# Side-chain swaps in a minibinder against glycerol-1-phosphatase

The target was glycerol-1-phosphatase from Mesangiospermae.

Target sequence: MFQALPWLSGAPVGWTGTPHTSRPTFPRRNSPQISLSRPPMASSVEAAATARAPRATISHVIFDMDGLLLDTEGFYTKVQEKILARYGKVFDWSLKAKMMGKKATESARIFVDECGLTGLLTPEQFLEERESMLQELFPSCTVLPGVLRLIHHLHANGIPICVATGSHKRHFALKTQNHQEMFALMHHIVMGDDPEVKAGKPSPDIFLAAMRRFEGNVEPSKCLVFEDAPSGVGAAKNAGMYAVMVPDPRLDVSYQKEANQVLSSLLDFKPAEWGLPPFKEE

Starting binder sequence: SEELLSDEELQAMIEQLDAMRPELQERMAAGDADLYESPEFDEFIDLLAEYFKQAELLGKQNTEAYKSFEAFFEAMRRDYEALGFGEDGQ

All structures and binding effects described here were predicted computationally, and none was measured.

## 1. G31W

In terms of predicted binding, G31W was a step backward from the starting design, the first parent. The binder's Gly31 lay in a loop, just grazing target Pro202, and with tryptophan there the complex could not be modelled reliably. The indole may have been too bulky, or the loop may have needed glycine's flexibility.

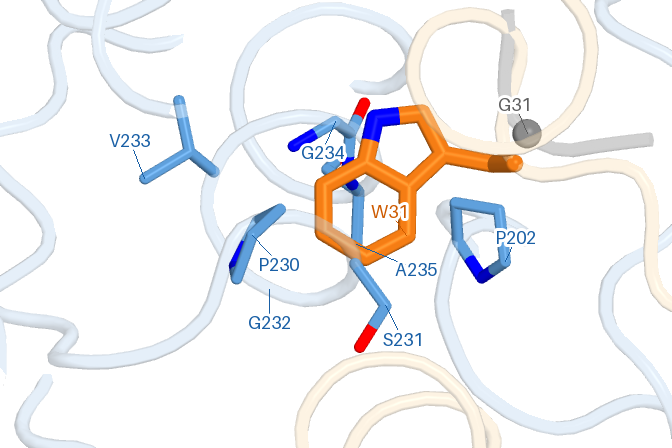
G31W laid onto the parent's pose near target Pro202 and Pro230, with the old residue in gray, the new in orange and the target's residues in blue. Each close-up shows one of several predicted models, with close polar atoms joined by dashes; some don't hold up in repeat predictions, and the text doesn't count them.

## 2. F52W, Y66I and Q90D

Together, F52W, Y66I and Q90D were predicted to make the binder bind less well, and were dropped. In the parent, Phe52 of helix 2 rested against target Trp93, Ser94 and Ala97, while Tyr66 of helix 3 also met Trp93. The binder's Gln90, in the terminal loop, only brushed target Ala104. The variant had no dependable binding mode. Reshaping the aromatic cluster around Trp93 was a plausible cause, although no single swap could be blamed.

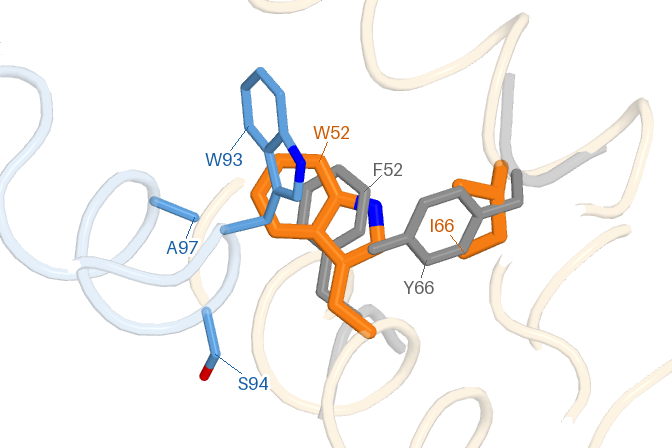
F52W and Y66I laid onto the parent's pose beside target Trp93, Ser94 and Ala97.

## 3. E87D

Once E87D was made, the modelled interaction was undermined. The binder's Glu87, in the terminal loop, had lain against target His168 and formed a backbone hydrogen bond with target Tyr76. Aspartate kept the charge but was a methylene shorter, and its complex was uncertain, suggesting that reach mattered here. Glutamate stayed.

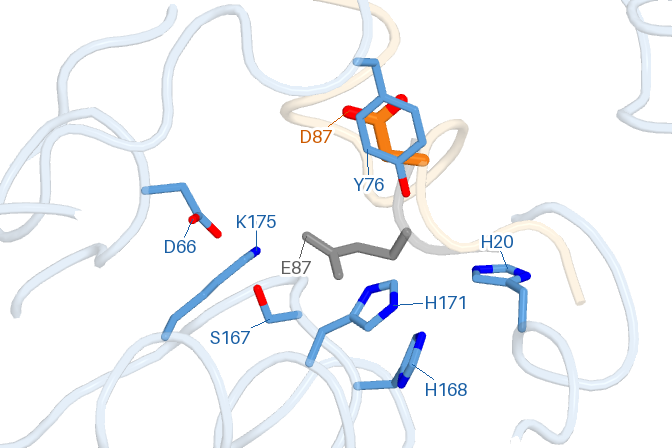
E87D laid onto the parent's pose near target Tyr76 and His168.

## 4. F85K

The F85K variant showed reduced predicted binding and was discarded. The binder's Phe85, also in the terminal loop, had no persistent target partner, so the contacts did not explain why the lysine variant lacked a reliable placement.

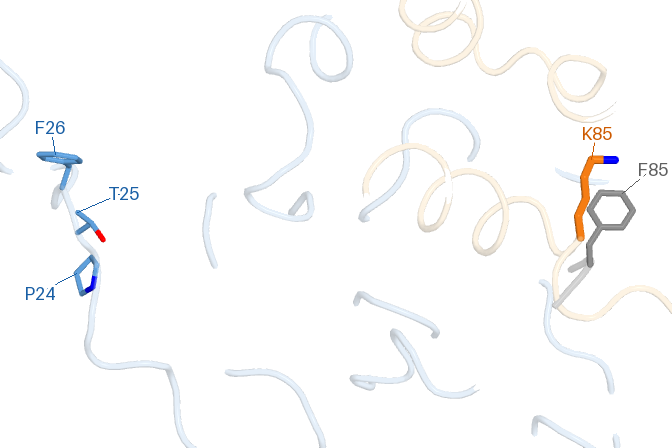
F85K near target Pro24, Thr25 and Phe26.

## 5. L83A

For predicted binding, L83A was an improvement and became the parent. At this helix 3 position, alanine touched target Lys201 just as leucine had. The binder shifted, however, bringing its Asp79 against target Pro230. The smaller side chain probably let the helix settle more comfortably against these target loops.

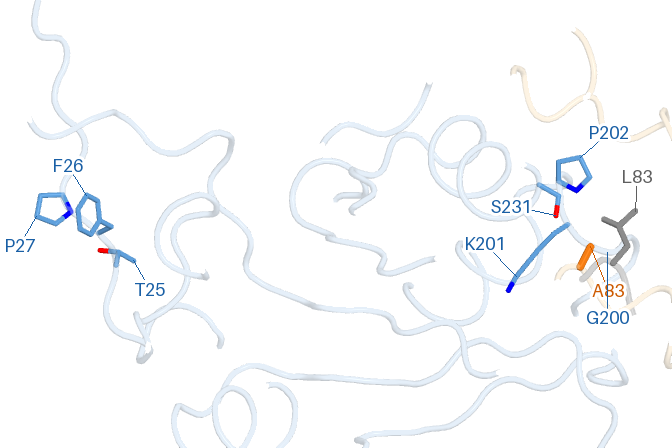
L83A beside target Gly200, Lys201 and Pro202.

## 6. A82S

A82S was predicted to make the binder bind better and was carried forward. The binder's Ala82, in helix 3, had skimmed target Lys201, Asp228 and Ala229. Serine also came within marginal reach of target Asp64, Asp66 and Glu227. A small hydroxyl plausibly suited these acidic surroundings better than a methyl group, although no definite hydrogen bond appeared.

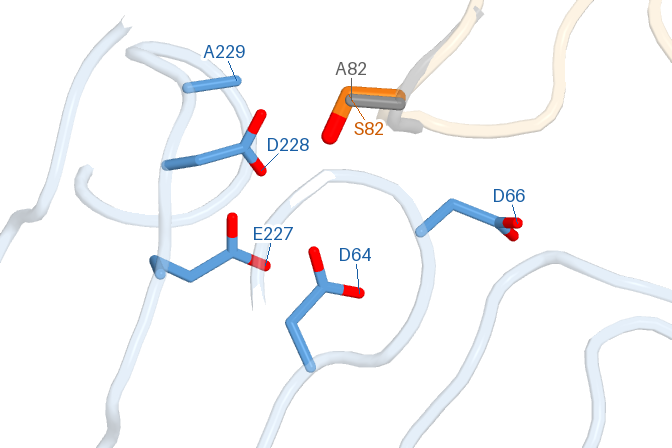
A82S near target Asp64, Asp66, Glu227, Asp228 and Ala229.

## 7. A83F

With A83F, the computed interaction was severely undermined. The binder's Ala83 had fitted against target Lys201, whereas phenylalanine left no credible docked arrangement. Since alanine had also outperformed leucine, space here appeared too limited for a large side chain. Alanine was retained.

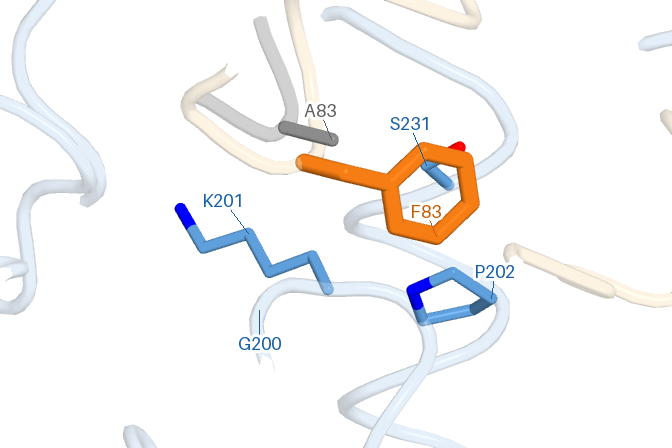
A83F laid onto the parent's pose beside target Gly200, Lys201 and Pro202.

## 8. Y66F, F85L and D88E

The variant combining Y66F, F85L and D88E showed improved predicted binding and became the parent. The binder's Phe66 kept the contact with target Trp93 without tyrosine's hydroxyl, while Leu85 gave up phenylalanine's faint touch on target Lys201.

The clearest change was at loop position 88. Aspartate had scarcely reached target His168, but the longer glutamate lay against target Tyr76 and formed a salt bridge with Lys175, despite approaching the like-charged Asp66. That bridge could account for the gain, but the swaps were not tested separately.

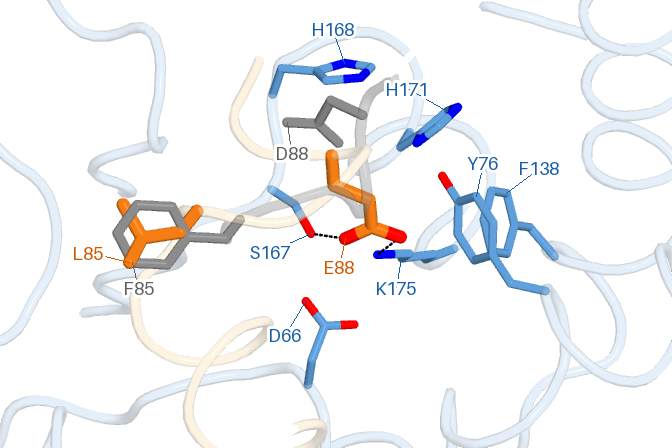
D88E and F85L, with target Asp66, Tyr76, His168, His171 and Lys175.

## 9. F52A

In terms of predicted binding, F52A was a large step backward and was rejected. The binder's alanine still touched target Trp93 and Ser94, but no longer Ala97. The disruption spread: binder Ile45 left target Met100, Ala49 lost its backbone hydrogen bond to target Ser94, and Glu74 parted from target Trp93. A new contact between binder Leu48 and Trp93 did not compensate. The phenyl ring therefore seemed to seat this whole part of the interface.

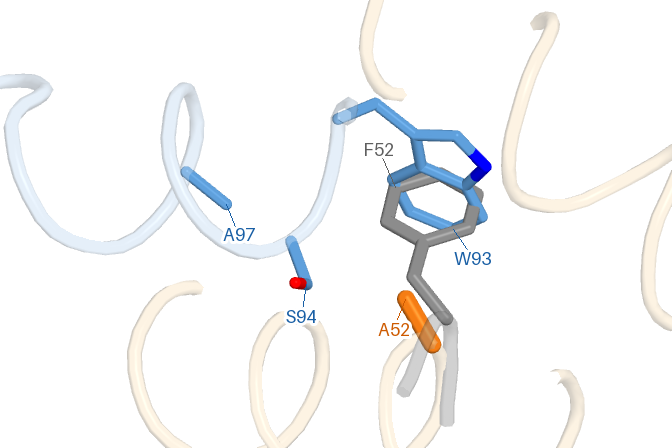
F52A facing target Trp93, Ser94 and Ala97.

## 10. Q25Y, E70D and Q90F

Q25Y, E70D and Q90F together were predicted to make the binder bind far worse, and none was kept. In helix 1, Tyr25 preserved glutamine's contact with target Tyr255 and added one with target Trp7. In helix 3, Asp70 met target Trp93 as glutamate had, and neither residue at binder position 90 held a lasting contact. The binder moved, its Ala49 trading packing against target Ala97 for Ser94. These modest changes did not readily explain so large a loss.

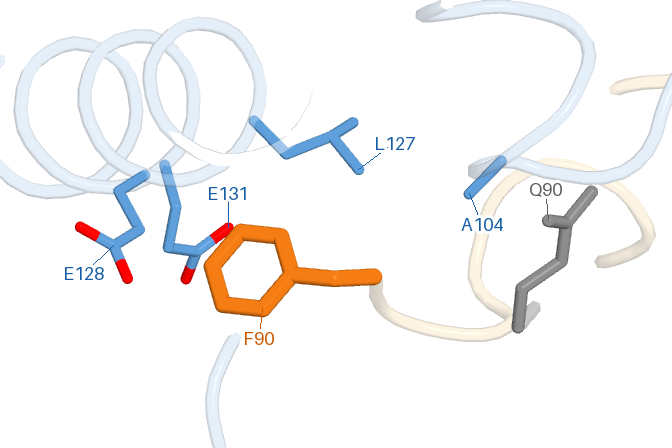
Q90F near target Ala104, Leu127, Glu128 and Glu131, with the parent laid onto the new pose.

## 11. Y80M

Once Y80M was made, the predicted interaction was strengthened, giving a new parent. The binder's Tyr80, in helix 3, had covered target Met100 and Gly101, whereas methionine met only Met100. As the binder repositioned, its Met76 replaced its Tyr36 against Met100. Hydrogen bonds also formed from binder Ser82 to target Ser231 and from binder Glu87 to target Gln80. A flexible, nonpolar side chain may have permitted a fit that the rigid ring had obstructed.

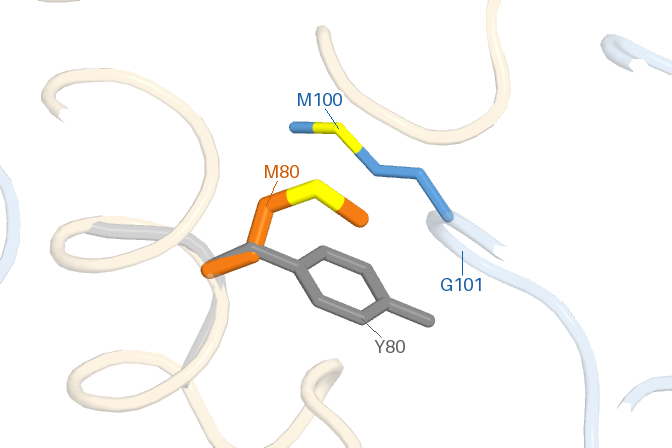
Y80M beside target Met100 and Gly101, with the parent laid onto the new pose.

## 12. Q90G

The Q90G variant showed reduced predicted binding, so glutamine remained. In the current parent, the binder's terminal Gln90 rested on target Lys103 and Ala104. Glycine, lacking a side chain, held neither contact and may also have loosened the tail.

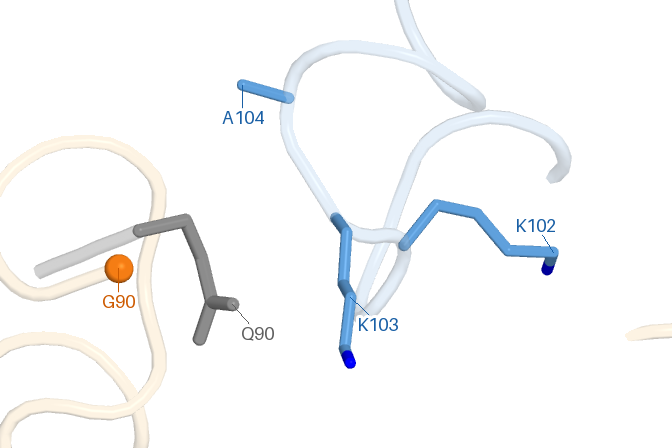
Q90G near target Lys102, Lys103 and Ala104.

## 13. D46M, D79W and E87M

For predicted binding, D46M, D79W and E87M together were a major setback and were discarded. Binder position 46, in helix 2, had no stable target contact before or after. The binder's Asp79 had touched target Pro230 and hydrogen-bonded to both the side chain and backbone of Ser231. Tryptophan still met Ser231 but kept only the bond from its own backbone, and lost Pro230.

The binder's Met87 lay against target Tyr76 and Gln80, but could not reproduce glutamate's hydrogen bond to Gln80 or its salt bridge with target Arg130. The pose shifted, adding contacts from binder Met80 to target Gly101 and from Gln90 to the backbone of target Ala104. Lost polar pairing probably outweighed these additions, though each swap's share was unresolved.

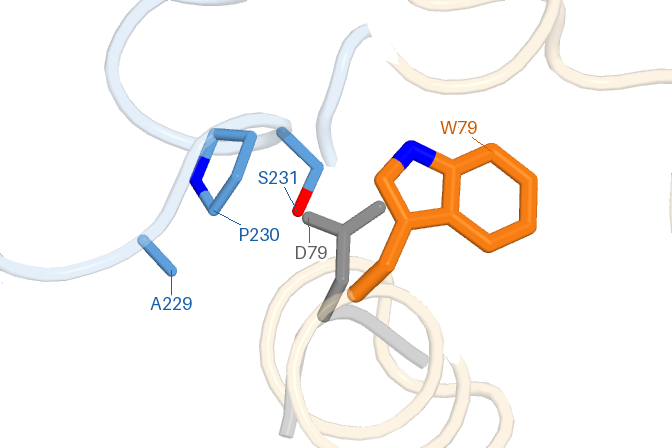
D79W beside target Ala229, Pro230 and Ser231.

## 14. P39E

P39E was predicted to leave binding about the same, and the parent stood. Neither proline nor glutamate at this helix 2 position engaged the target consistently. The hydrogen bonds from the binder's Asp79 backbone and Ser82 to target Ser231 disappeared, suggesting that they were not essential.

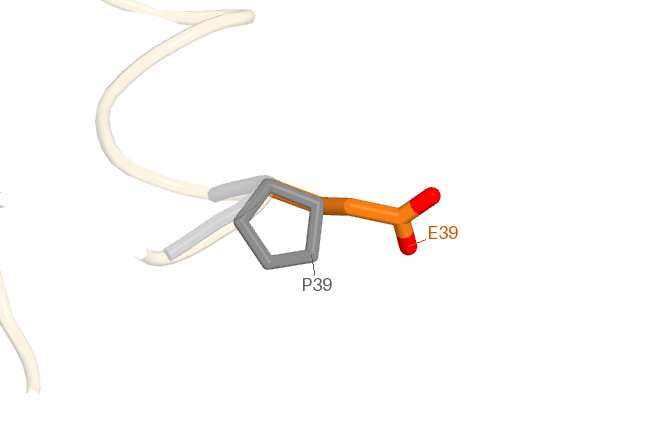
P39E, with no target residue close enough to be drawn.

## 15. A29S, D42K and K53E

With A29S, D42K and K53E in place, the modelled interaction was strengthened, and all were kept. In helix 1, Ser29 touched target Tyr255 as alanine had. In helix 2, position 42 remained without a regular partner, while Glu53 formed a salt bridge with target Lys98 where lysine had merely grazed target Ser94. This charge pairing was a plausible, though unisolated, source of the gain. It came despite binder Met76 leaving target Met100 and the same Ser231 bonds disappearing as in the preceding round.

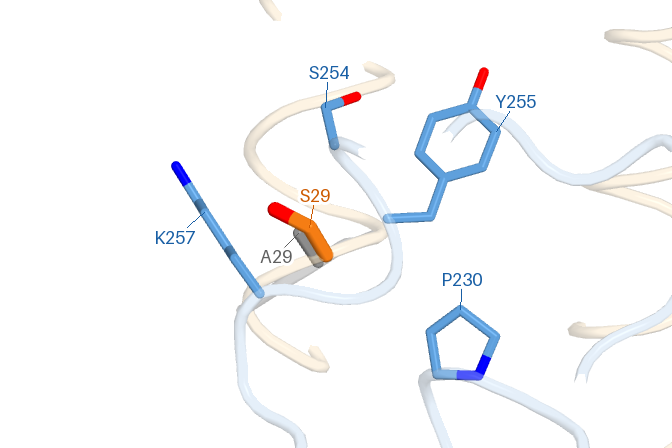
A29S near target Pro230, Ser254, Tyr255 and Lys257.

## The final design and the target's preferences

The best design carried A29S, D42K, K53E, Y66F, Y80M, A82S, L83A, F85L and D88E. It was predicted to bind far better than the starting design, with a confidently modelled interface.

Final binder sequence: SEELLSDEELQAMIEQLDAMRPELQERMSAGDADLYESPEFKEFIDLLAEYFEQAELLGKQNTEAFKSFEAFFEAMRRDMESAGLGEEGQ

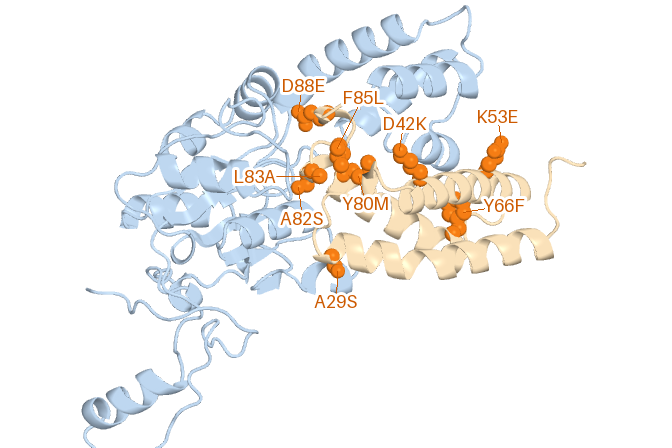
The final complex, with the target in pale blue, the binder in pale orange and the side chains that differ from the start as orange spheres.

The predictions favored a nonpolar surface over target Trp93, Ala97 and Met100. Phe52 was the best-supported anchor, accompanied by the binder's Phe41, Ile45, Phe66, Phe73 and a flexible Met80. Binder positions 82 and 83 did best with small residues, serine near the target's acidic cluster and alanine beside it. Target Tyr255 provided another packing site for binder Gln25, Met28, Ser29, Phe72 and Ala75, though their individual contributions were untested.

Around these patches, the models favored complementary polar groups. The binder's Glu53 paired with target Lys98, Glu88 with Lys175, Glu87 with Gln80 and Asp79 with Ser231, while its Arg77 and Arg78 met target acids including Glu73. The evidence for positions 53, 79 and 88 came only from combined swaps.

The predictions argued against tryptophan at binder position 31, alanine at 52, bulk at 83, lysine at 85, a shortened acid at 87 and glycine at 90. They also cautioned against replacing the acids at 79 and 87 together with hydrophobic residues.